The target is human trefoil factor 2, a small secreted protein of the stomach's mucus layer. The site is mostly loops, with exposed aromatic rings, prolines and backbone groups.

Target sequence: EKPSPCQCSRLSPHNRTNCGFPGITSDQCFDNGCCFDSSVTGVPWCFHPLPKQESDQCVMEVSDRRNCGYPGISPEECASRKCCFSNFIFEVPWCFFPKSVEDCHY

Starting minibinder, 70 residues: NIRTMRINGNILILIKKNGFVIFYLFLPDGRVLVRRQPIPEGFTDEDFEKHADKMAKHIAERMLEQEAQQ

This is the structural model for those sequences.
Amino acid sequence: EKPSPCQCSRLSPHNRTNCGFPGITSDQCFDNGCCFDSSVTGVPWCFHPLPKQESDQCVMEVSDRRNCGYPGISPEECASRKCCFSNFIFEVPWCFFPKSVEDCHY
Amino acid sequence: NIRTMRINGNILILIKKNGFVIFYLFLPDGRVLVRRQPIPEGFTDEDFEKHADKMAKHIAERMLEQEAQQ
Repeated sequence: EKPSPCQCSRLSPHNRTNCGFPGITSDQCFDNGCCFDSSVTGVPWCFHPLPKQESDQCVMEVSDRRNCGYPGISPEECASRKCCFSNFIFEVPWCFFPKSVEDCHY
Repeated sequence: NIRTMRINGNILILIKKNGFVIFYLFLPDGRVLVRRQPIPEGFTDEDFEKHADKMAKHIAERMLEQEAQQ
């Protein structure tokens, strides 16, 4: 089955793991459960998708975080708001809104 | 607004100022660690008082955890 758009589009082209062979068609690639993208030269066009959890809407630059909580909010309370949690860096929001899935296109 | 409390043998002072809550953690050895966290729009003095104990606990624990890793 074809991977979701977020499993394919959020993977950097330079980090692709080859899932095909020279001359593989998009249909053959999709039959392997892999992503197909021929728009970037010098990298595999048929490649393994991100696992669903790694395509998480919580991956973003800290400067892009939109505050969804308050200082020191617990991970449990942040999750109840359906928001992302990360407390690695103090000076930024620890609880922030996820990215929209609609930003992921085929 | 200012709150002072004892956390695990340390003194923590919280100050709500200029769109941040500033945390001063006074360690038993005399050092003072300083961190700040941004507050969301509409975070009132009432919100500060309501969440002060949780803010203090979670922030102090993270500050102490980070200090122990150095």

Every structure and binding outcome here is computed, and nothing has been measured. Mutations are always in the binder, and each mutant is built on, and compared with, the working design, meaning the best so far.

## Mutant 1

The mutations are p.His51Met, p.Arg62Phe and p.Met63Ala, all in the helix. His51 touches target Tyr70, and Met63 touches target Phe90. Arg62 lies against target Phe90 and Trp94 and hydrogen-bonds to the target's Asn87 backbone.

One would expect this mutant to bind more weakly than the starting design, so it is dropped. No reliable bound structure emerges. Reshaping two neighbours of target Phe90 may spoil the fit, but the three effects cannot be separated.

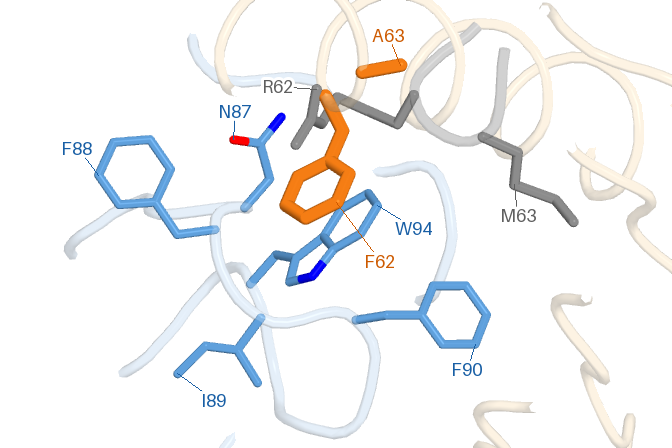
Here are p.Arg62Phe and p.Met63Ala, old side chains gray and new ones orange, with target Asn87, Phe90 and Trp94 in blue. Each close-up shows one of several predicted models, with close polar atoms joined by dashes; the text counts only contacts that most of the models share.

## Mutant 2

Next, p.Phe43Ile changes a loop residue resting on target Tyr70, while p.Arg62Tyr replaces the arginine beside target Asn87, Phe90 and Trp94.

The model says the pair weakens the interface, and it is discarded. The binder's placement is uncertain. Losing the ring at 43 or accommodating a rigid one at 62 could be responsible.

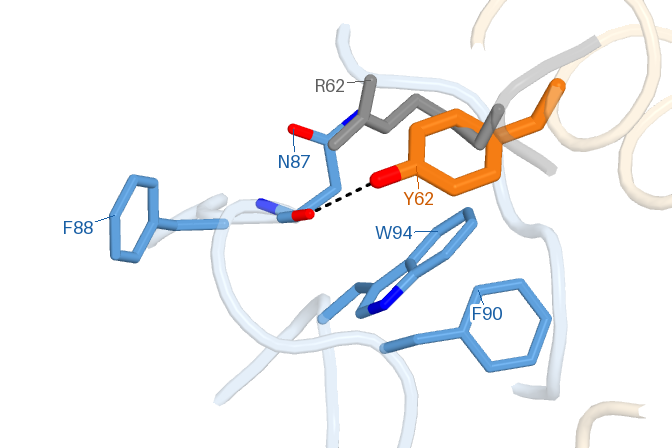
The p.Arg62Tyr mutation is shown beside target Asn87, Phe90 and Trp94.

## Mutant 3

With p.Phe43Leu and p.Arg62Met, the same contacts, to target Tyr70 and around target Phe90, pass to nonaromatic hydrophobic residues.

Predicted binding underperforms the working design, which stays. Again there is no trustworthy complex. This mutant and the previous one both remove Phe43, so its ring may matter, though both also alter Arg62.

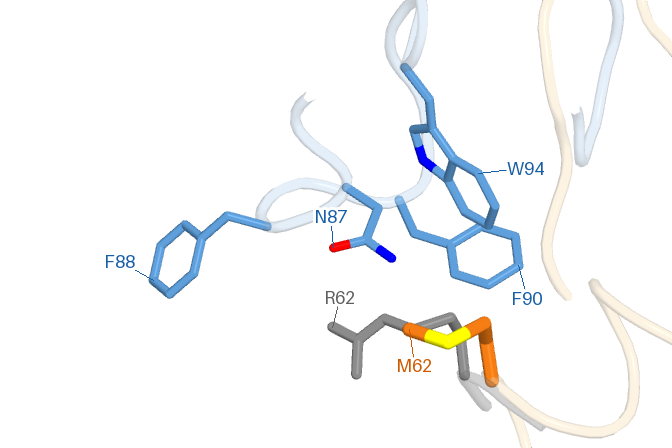
The p.Arg62Met mutation appears with target Asn87, Phe90 and Trp94.

## Mutant 4

This mutant combines p.Ile15Asp and p.Phe20Asn in the strands with p.Lys57Asp in the helix. None of the old residues consistently touches the target.

If these mutations were made, binding would probably be compromised, so none is kept. The predicted arrangement is unreliable, and contacts do not explain the loss. Aspartate and asparagine are generally poor strand formers, and aspartate also suits mid-helix positions badly, so the fold may suffer from their combination.

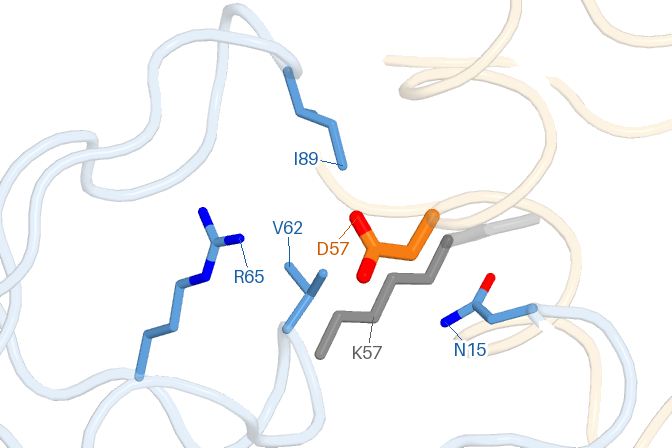
With the old binder overlaid on the new pose, p.Lys57Asp is shown near target Asn15, Val62, Arg65 and Ile89.

## Mutant 5

The helix receives p.His51Tyr, p.His58Arg and p.Gln66Arg. His51 touches target Tyr70, and Gln66 touches target Phe90. His58 sits against target Gly72 and Ser74, hydrogen-bonding to the glycine's backbone.

With these mutations, predicted binding is better, and all three enter the working design. Tyr51 keeps its partner, Arg58 keeps the histidine's contacts and adds target Ile73, and Arg66 adds a hydrogen bond to the target's Phe88 backbone. The backbone of binder Pro38 also gains a bond to target Asn67. Arginine's reach and hydrogen-bond donors plausibly suit these exposed loops, although no single mutation can take the credit.

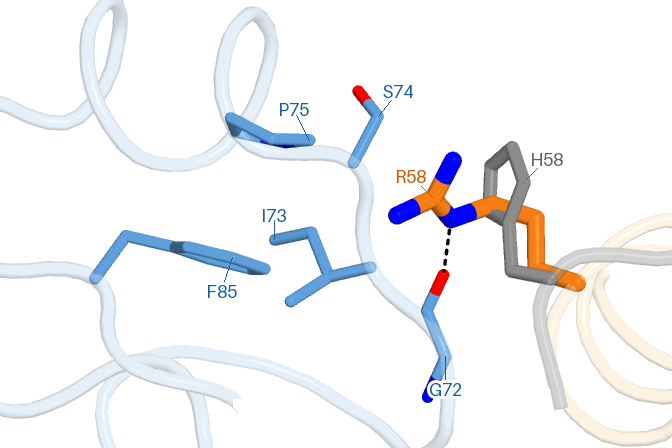
The p.His58Arg mutation is drawn with target Gly72, Ile73 and Ser74.

## Mutant 6

The fourth strand takes p.Gln37Val and p.Pro38Tyr. Gln37 touches target Pro71 and Trp94 and hydrogen-bonds to the backbone of target Phe90 and Val92. Pro38 rests against target Val92 and Pro93, with its backbone bonded to target Asn67.

Computed binding is much weaker, and the pair is dropped. No convincing complex forms. Valine may be too short to fill the space at 37, and tyrosine too large to replace proline.

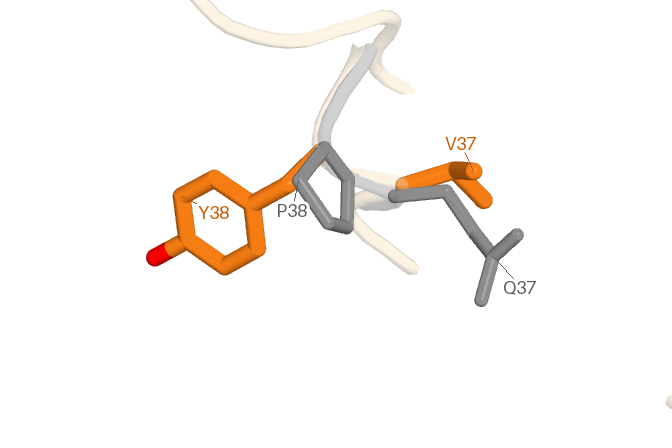
An overlay of the old binder on the new pose shows p.Gln37Val and p.Pro38Tyr, with no target residue close enough to draw.

## Mutant 7

Here p.Ile15Asp returns, away from the interface, alongside the reversion p.Tyr51His at a contact with target Tyr70.

One would expect about equally tight binding, so the working design stands. His51 still touches target Tyr70. Among other shifts, binder Lys54 gains bonds to target Tyr70 and Glu77, while binder Phe23 loses target Pro71 and binder Gln37 loses its bond to target Val92. Either ring seems acceptable at 51, which points to the arginines as the likelier source of mutant 5's gain.

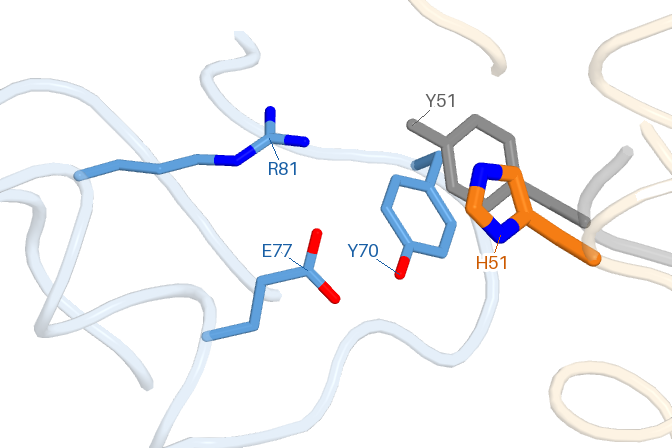
The p.Tyr51His mutation is shown with target Tyr70, Glu77 and Arg81.

## Mutant 8

Three consecutive strand residues change: p.Arg35Phe, p.Arg36His and p.Gln37Leu. Arg35 touches target Phe90 and forms a salt bridge with target Glu91, while Arg36 only grazes both. Gln37 contacts target Pro71, Trp94 and nearby backbone.

The model says the interface weakens greatly, and nothing is carried forward. With no dependable structure, one guess is that the strand gives up polar bonds and positive charge near target Glu91 without enough packing in return.

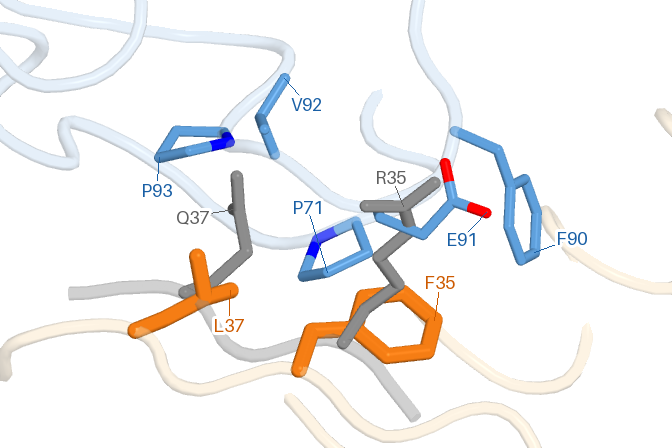
With the old binder overlaid on the new pose, p.Gln37Leu and p.Arg35Phe appear near target Pro71, Phe90 and Glu91.

## Mutant 9

This pair is p.Pro38Trp and p.Met55Leu. Pro38 meets target Asn67, Val92 and Pro93, and Met55 reaches target Pro71 from the helix.

Predicted binding falls far below that of the working design, which is retained. The binder finds no convincing placement. Proline is compact and restrains the backbone, and tryptophan may disturb both fit and strand shape, though branched leucine could also contribute.

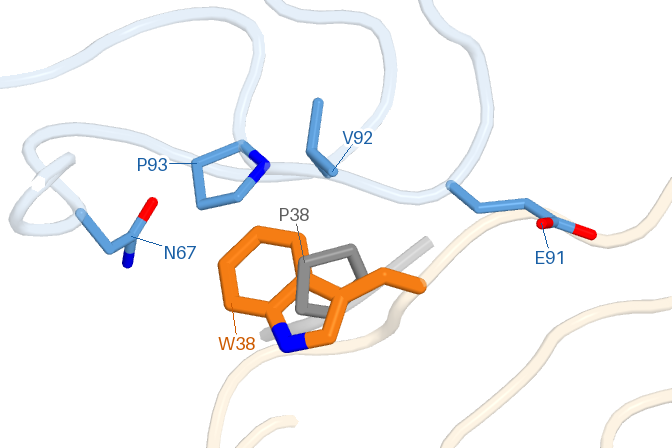
The p.Pro38Trp mutation is drawn beside target Asn67, Val92 and Pro93.

## Mutant 10

Now p.Pro38Tyr accompanies p.Met55Leu, again replacing the proline against target Val92 and Pro93 and the methionine against target Pro71.

If these were made, binding would probably be severely compromised, so both are set aside. The modelled complex is again uncertain. A smaller ring than tryptophan's brings no rescue, consistent with a need for proline at 38, methionine at 55, or both.

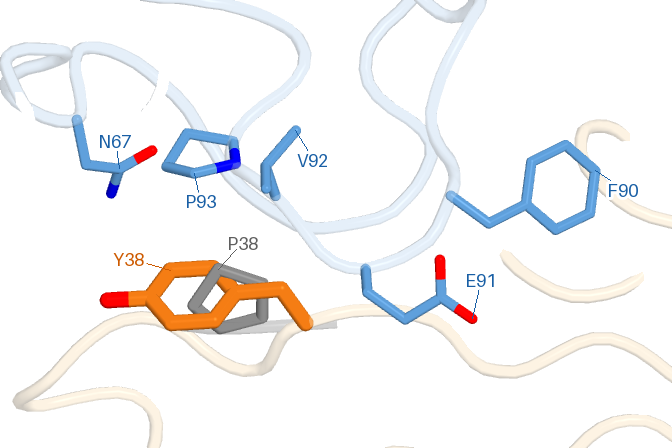
The p.Pro38Tyr mutation appears with target Asn67, Val92 and Pro93.

## Mutant 11

The mutations are p.Thr4Ile and p.Gln37Phe. Thr4 has no lasting target contact, whereas Gln37 touches target Pro71 and Trp94 and bonds to the backbone of target Phe90 and Val92.

With both made, binding is expected to be better, and they join the working design. Phe37 gives up those hydrogen bonds but contacts target Pro71, Phe90, Glu91 and Trp94, and binder Arg35 now presses against target Glu91. A flat ring plausibly suits a recess lined by proline and aromatics. Ile4 stays off the interface but could help by favoring its strand.

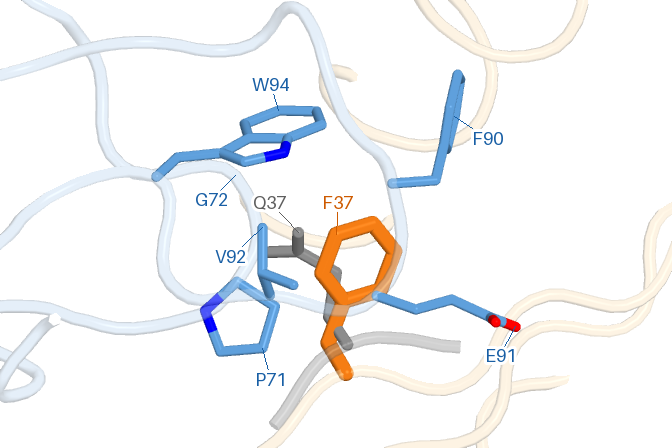
The p.Gln37Phe mutation is shown among target Pro71, Phe90, Glu91 and Trp94.

## Mutant 12

Here p.Ile2Leu changes a strand residue with no regular target contact, and p.Pro40Ser changes a loop residue touching target Asn67 and Gly69.

Modelled binding is stronger, and both mutations are kept. Leu2 remains off the interface and Ser40 only brushes target Asn67, so contacts do not explain the gain. A more flexible loop might let nearby residues settle better.

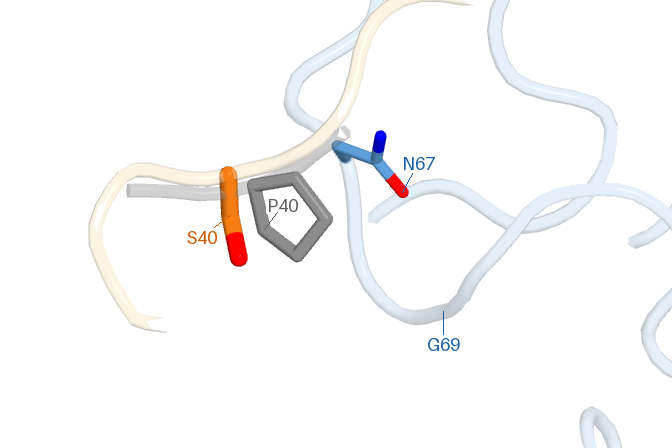
The p.Pro40Ser mutation is drawn near target Asn67 and Gly69.

## Mutant 13

Two positions revert through p.Phe37Gln and p.Arg66Gln. Phe37 sits among target Pro71, Phe90, Glu91 and Trp94, while Arg66 touches target Phe90 and bonds to the target's Phe88 backbone.

One would expect weaker binding, so Phe37 and Arg66 stay. Gln37 bonds to the backbone of target Gly72 and Phe90 but packs less widely. Gln66 still touches target Phe90 but lacks the arginine's hydrogen bond, and binder Pro38 loses its bond to target Asn67. The ring, the arginine or both appear useful.

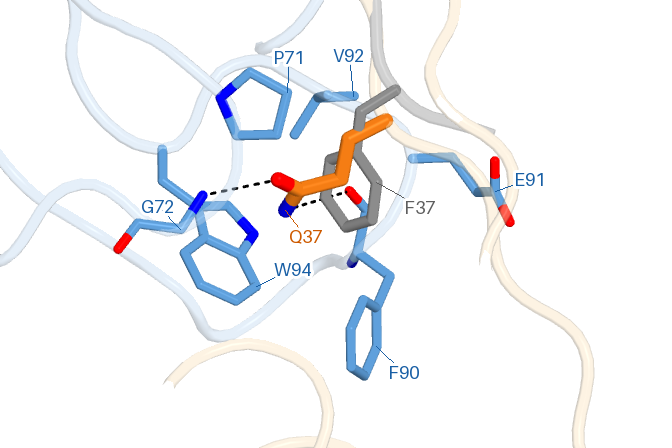
The p.Phe37Gln mutation appears with target Pro71, Gly72, Phe90 and Trp94.

## Mutant 14

This mutant carries p.Arg3Lys and p.Arg35Glu. Arg3 makes no consistent target contact, and Arg35 lies against target Phe90 and Glu91.

The model says the interface is much weaker, and the pair is rejected. There is no reliable complex to inspect, but repulsion between the new glutamate and target Glu91 is a reasonable inference.

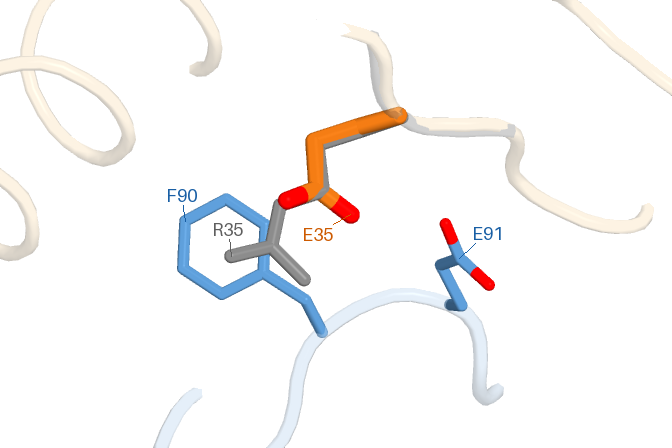
The p.Arg35Glu mutation is shown beside target Phe90 and Glu91.

## Mutant 15

Now p.Arg3Lys comes with p.Arg35Lys and p.Ala52Lys. Of the old residues, only Arg35 steadily touches the target, at Phe90 and Glu91.

Predicted binding roughly parallels the working design, which is unchanged. Lys35 keeps both contacts, and binder Lys54 gains a salt bridge to target Glu77. Since Lys3 is tolerated here, Glu35 becomes the main suspect in mutant 14.

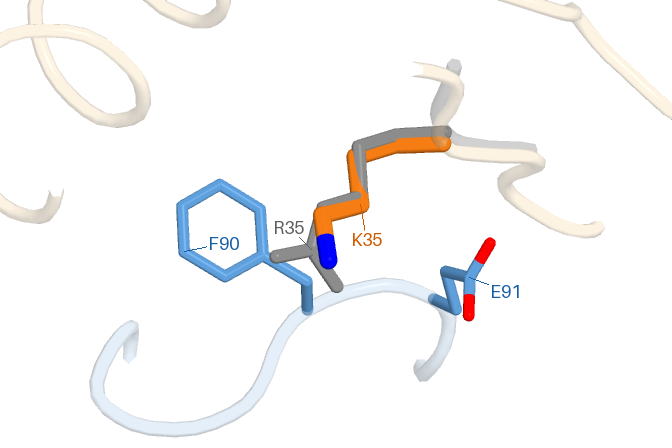
The p.Arg35Lys mutation is drawn with target Phe90 and Glu91.

## Mutant 16

The mutations are p.Pro38Leu and p.Met55Tyr. Pro38 contacts target Asn67, Val92 and Pro93, and Met55 now touches target Tyr70 and Pro71.

If these were made, binding would be expected to suffer badly, so neither is kept. No credible bound arrangement appears. Leucine lacks proline's backbone restraint and tyrosine lacks methionine's flexibility, and either loss could matter.

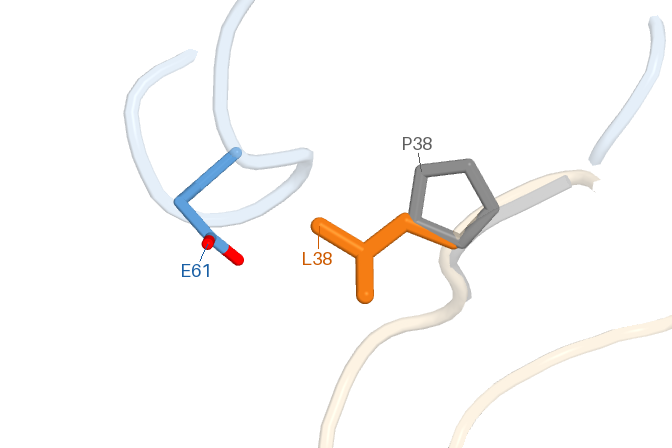
With the old binder overlaid on the new pose, p.Pro38Leu is shown near target Glu61.

## Mutant 17

Two arginines are replaced by p.Arg35Leu and p.Arg62Ala. Arg35 touches target Phe90 and Glu91, and Arg62 contacts target Phe90, Trp94 and the Asn87 backbone.

With these mutations, predicted binding is comparable, and the working design stays. Leu35 keeps both contacts, while Ala62 retains only target Phe90. Binder Arg58 gains a bond to the target's Ile73 backbone, and binder Met63 loses target Phe90. Neither replaced arginine seems essential, so mutants 1 to 3 probably suffer from their other mutations or from bulky hydrophobic residues at 62.

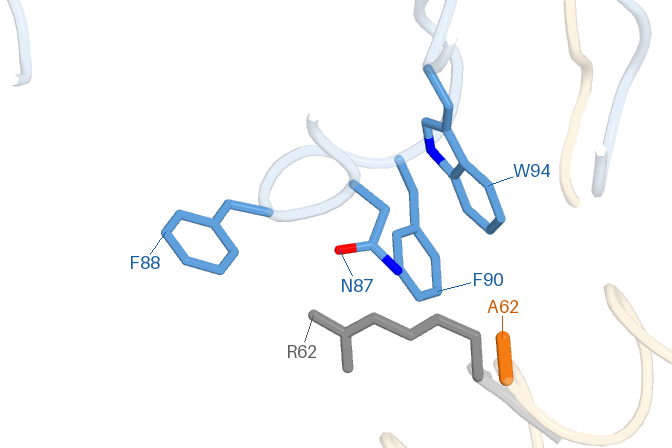
The p.Arg62Ala mutation appears with target Asn87, Phe90 and Trp94.

## What the target wants

The best design is mutant 12, carrying p.Ile2Leu, p.Thr4Ile, p.Gln37Phe, p.Pro40Ser, p.His51Tyr, p.His58Arg and p.Gln66Arg. It is predicted to bind far better than the start, with moderate confidence in its interface.

Final sequence: NLRIMRINGNILILIKKNGFVIFYLFLPDGRVLVRRFPISEGFTDEDFEKYADKMAKRIAERMLEREAQQ

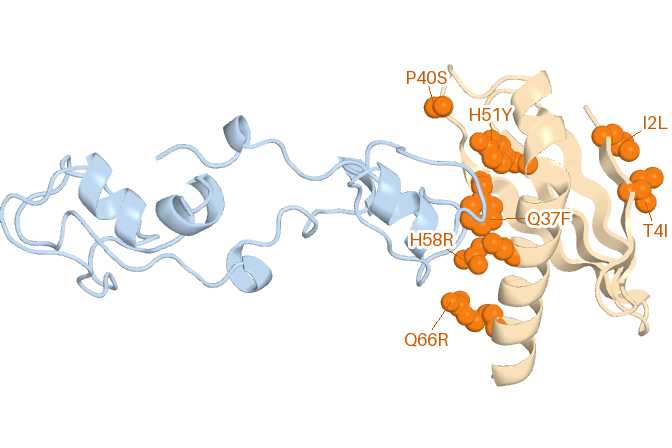
The final complex shows the target in pale blue and the binder in pale orange, with side chains that differ from the start as orange spheres.

The predictions favor hydrophobic cover over target Tyr70, Pro71, Phe90 and Trp94, edged by hydrogen bonds to loop backbone. On the binder, that means an aromatic ring at 37, compact proline at 38, and Phe43 and flexible Met55 against target Tyr70. Long hydrogen-bond donors, here arginines, are favored at 58 and 66. There is more latitude at 51 (histidine or tyrosine), 35 (arginine, lysine or leucine) and 62 (arginine or alanine).

The predictions argue against a negative charge at 35, larger residues at 38, and aliphatic replacements at 37 or 43. They also suggest caution about replacing Met55 or putting large hydrophobic residues at 62. Every mutant changes more than one position, so each of these preferences remains an inference.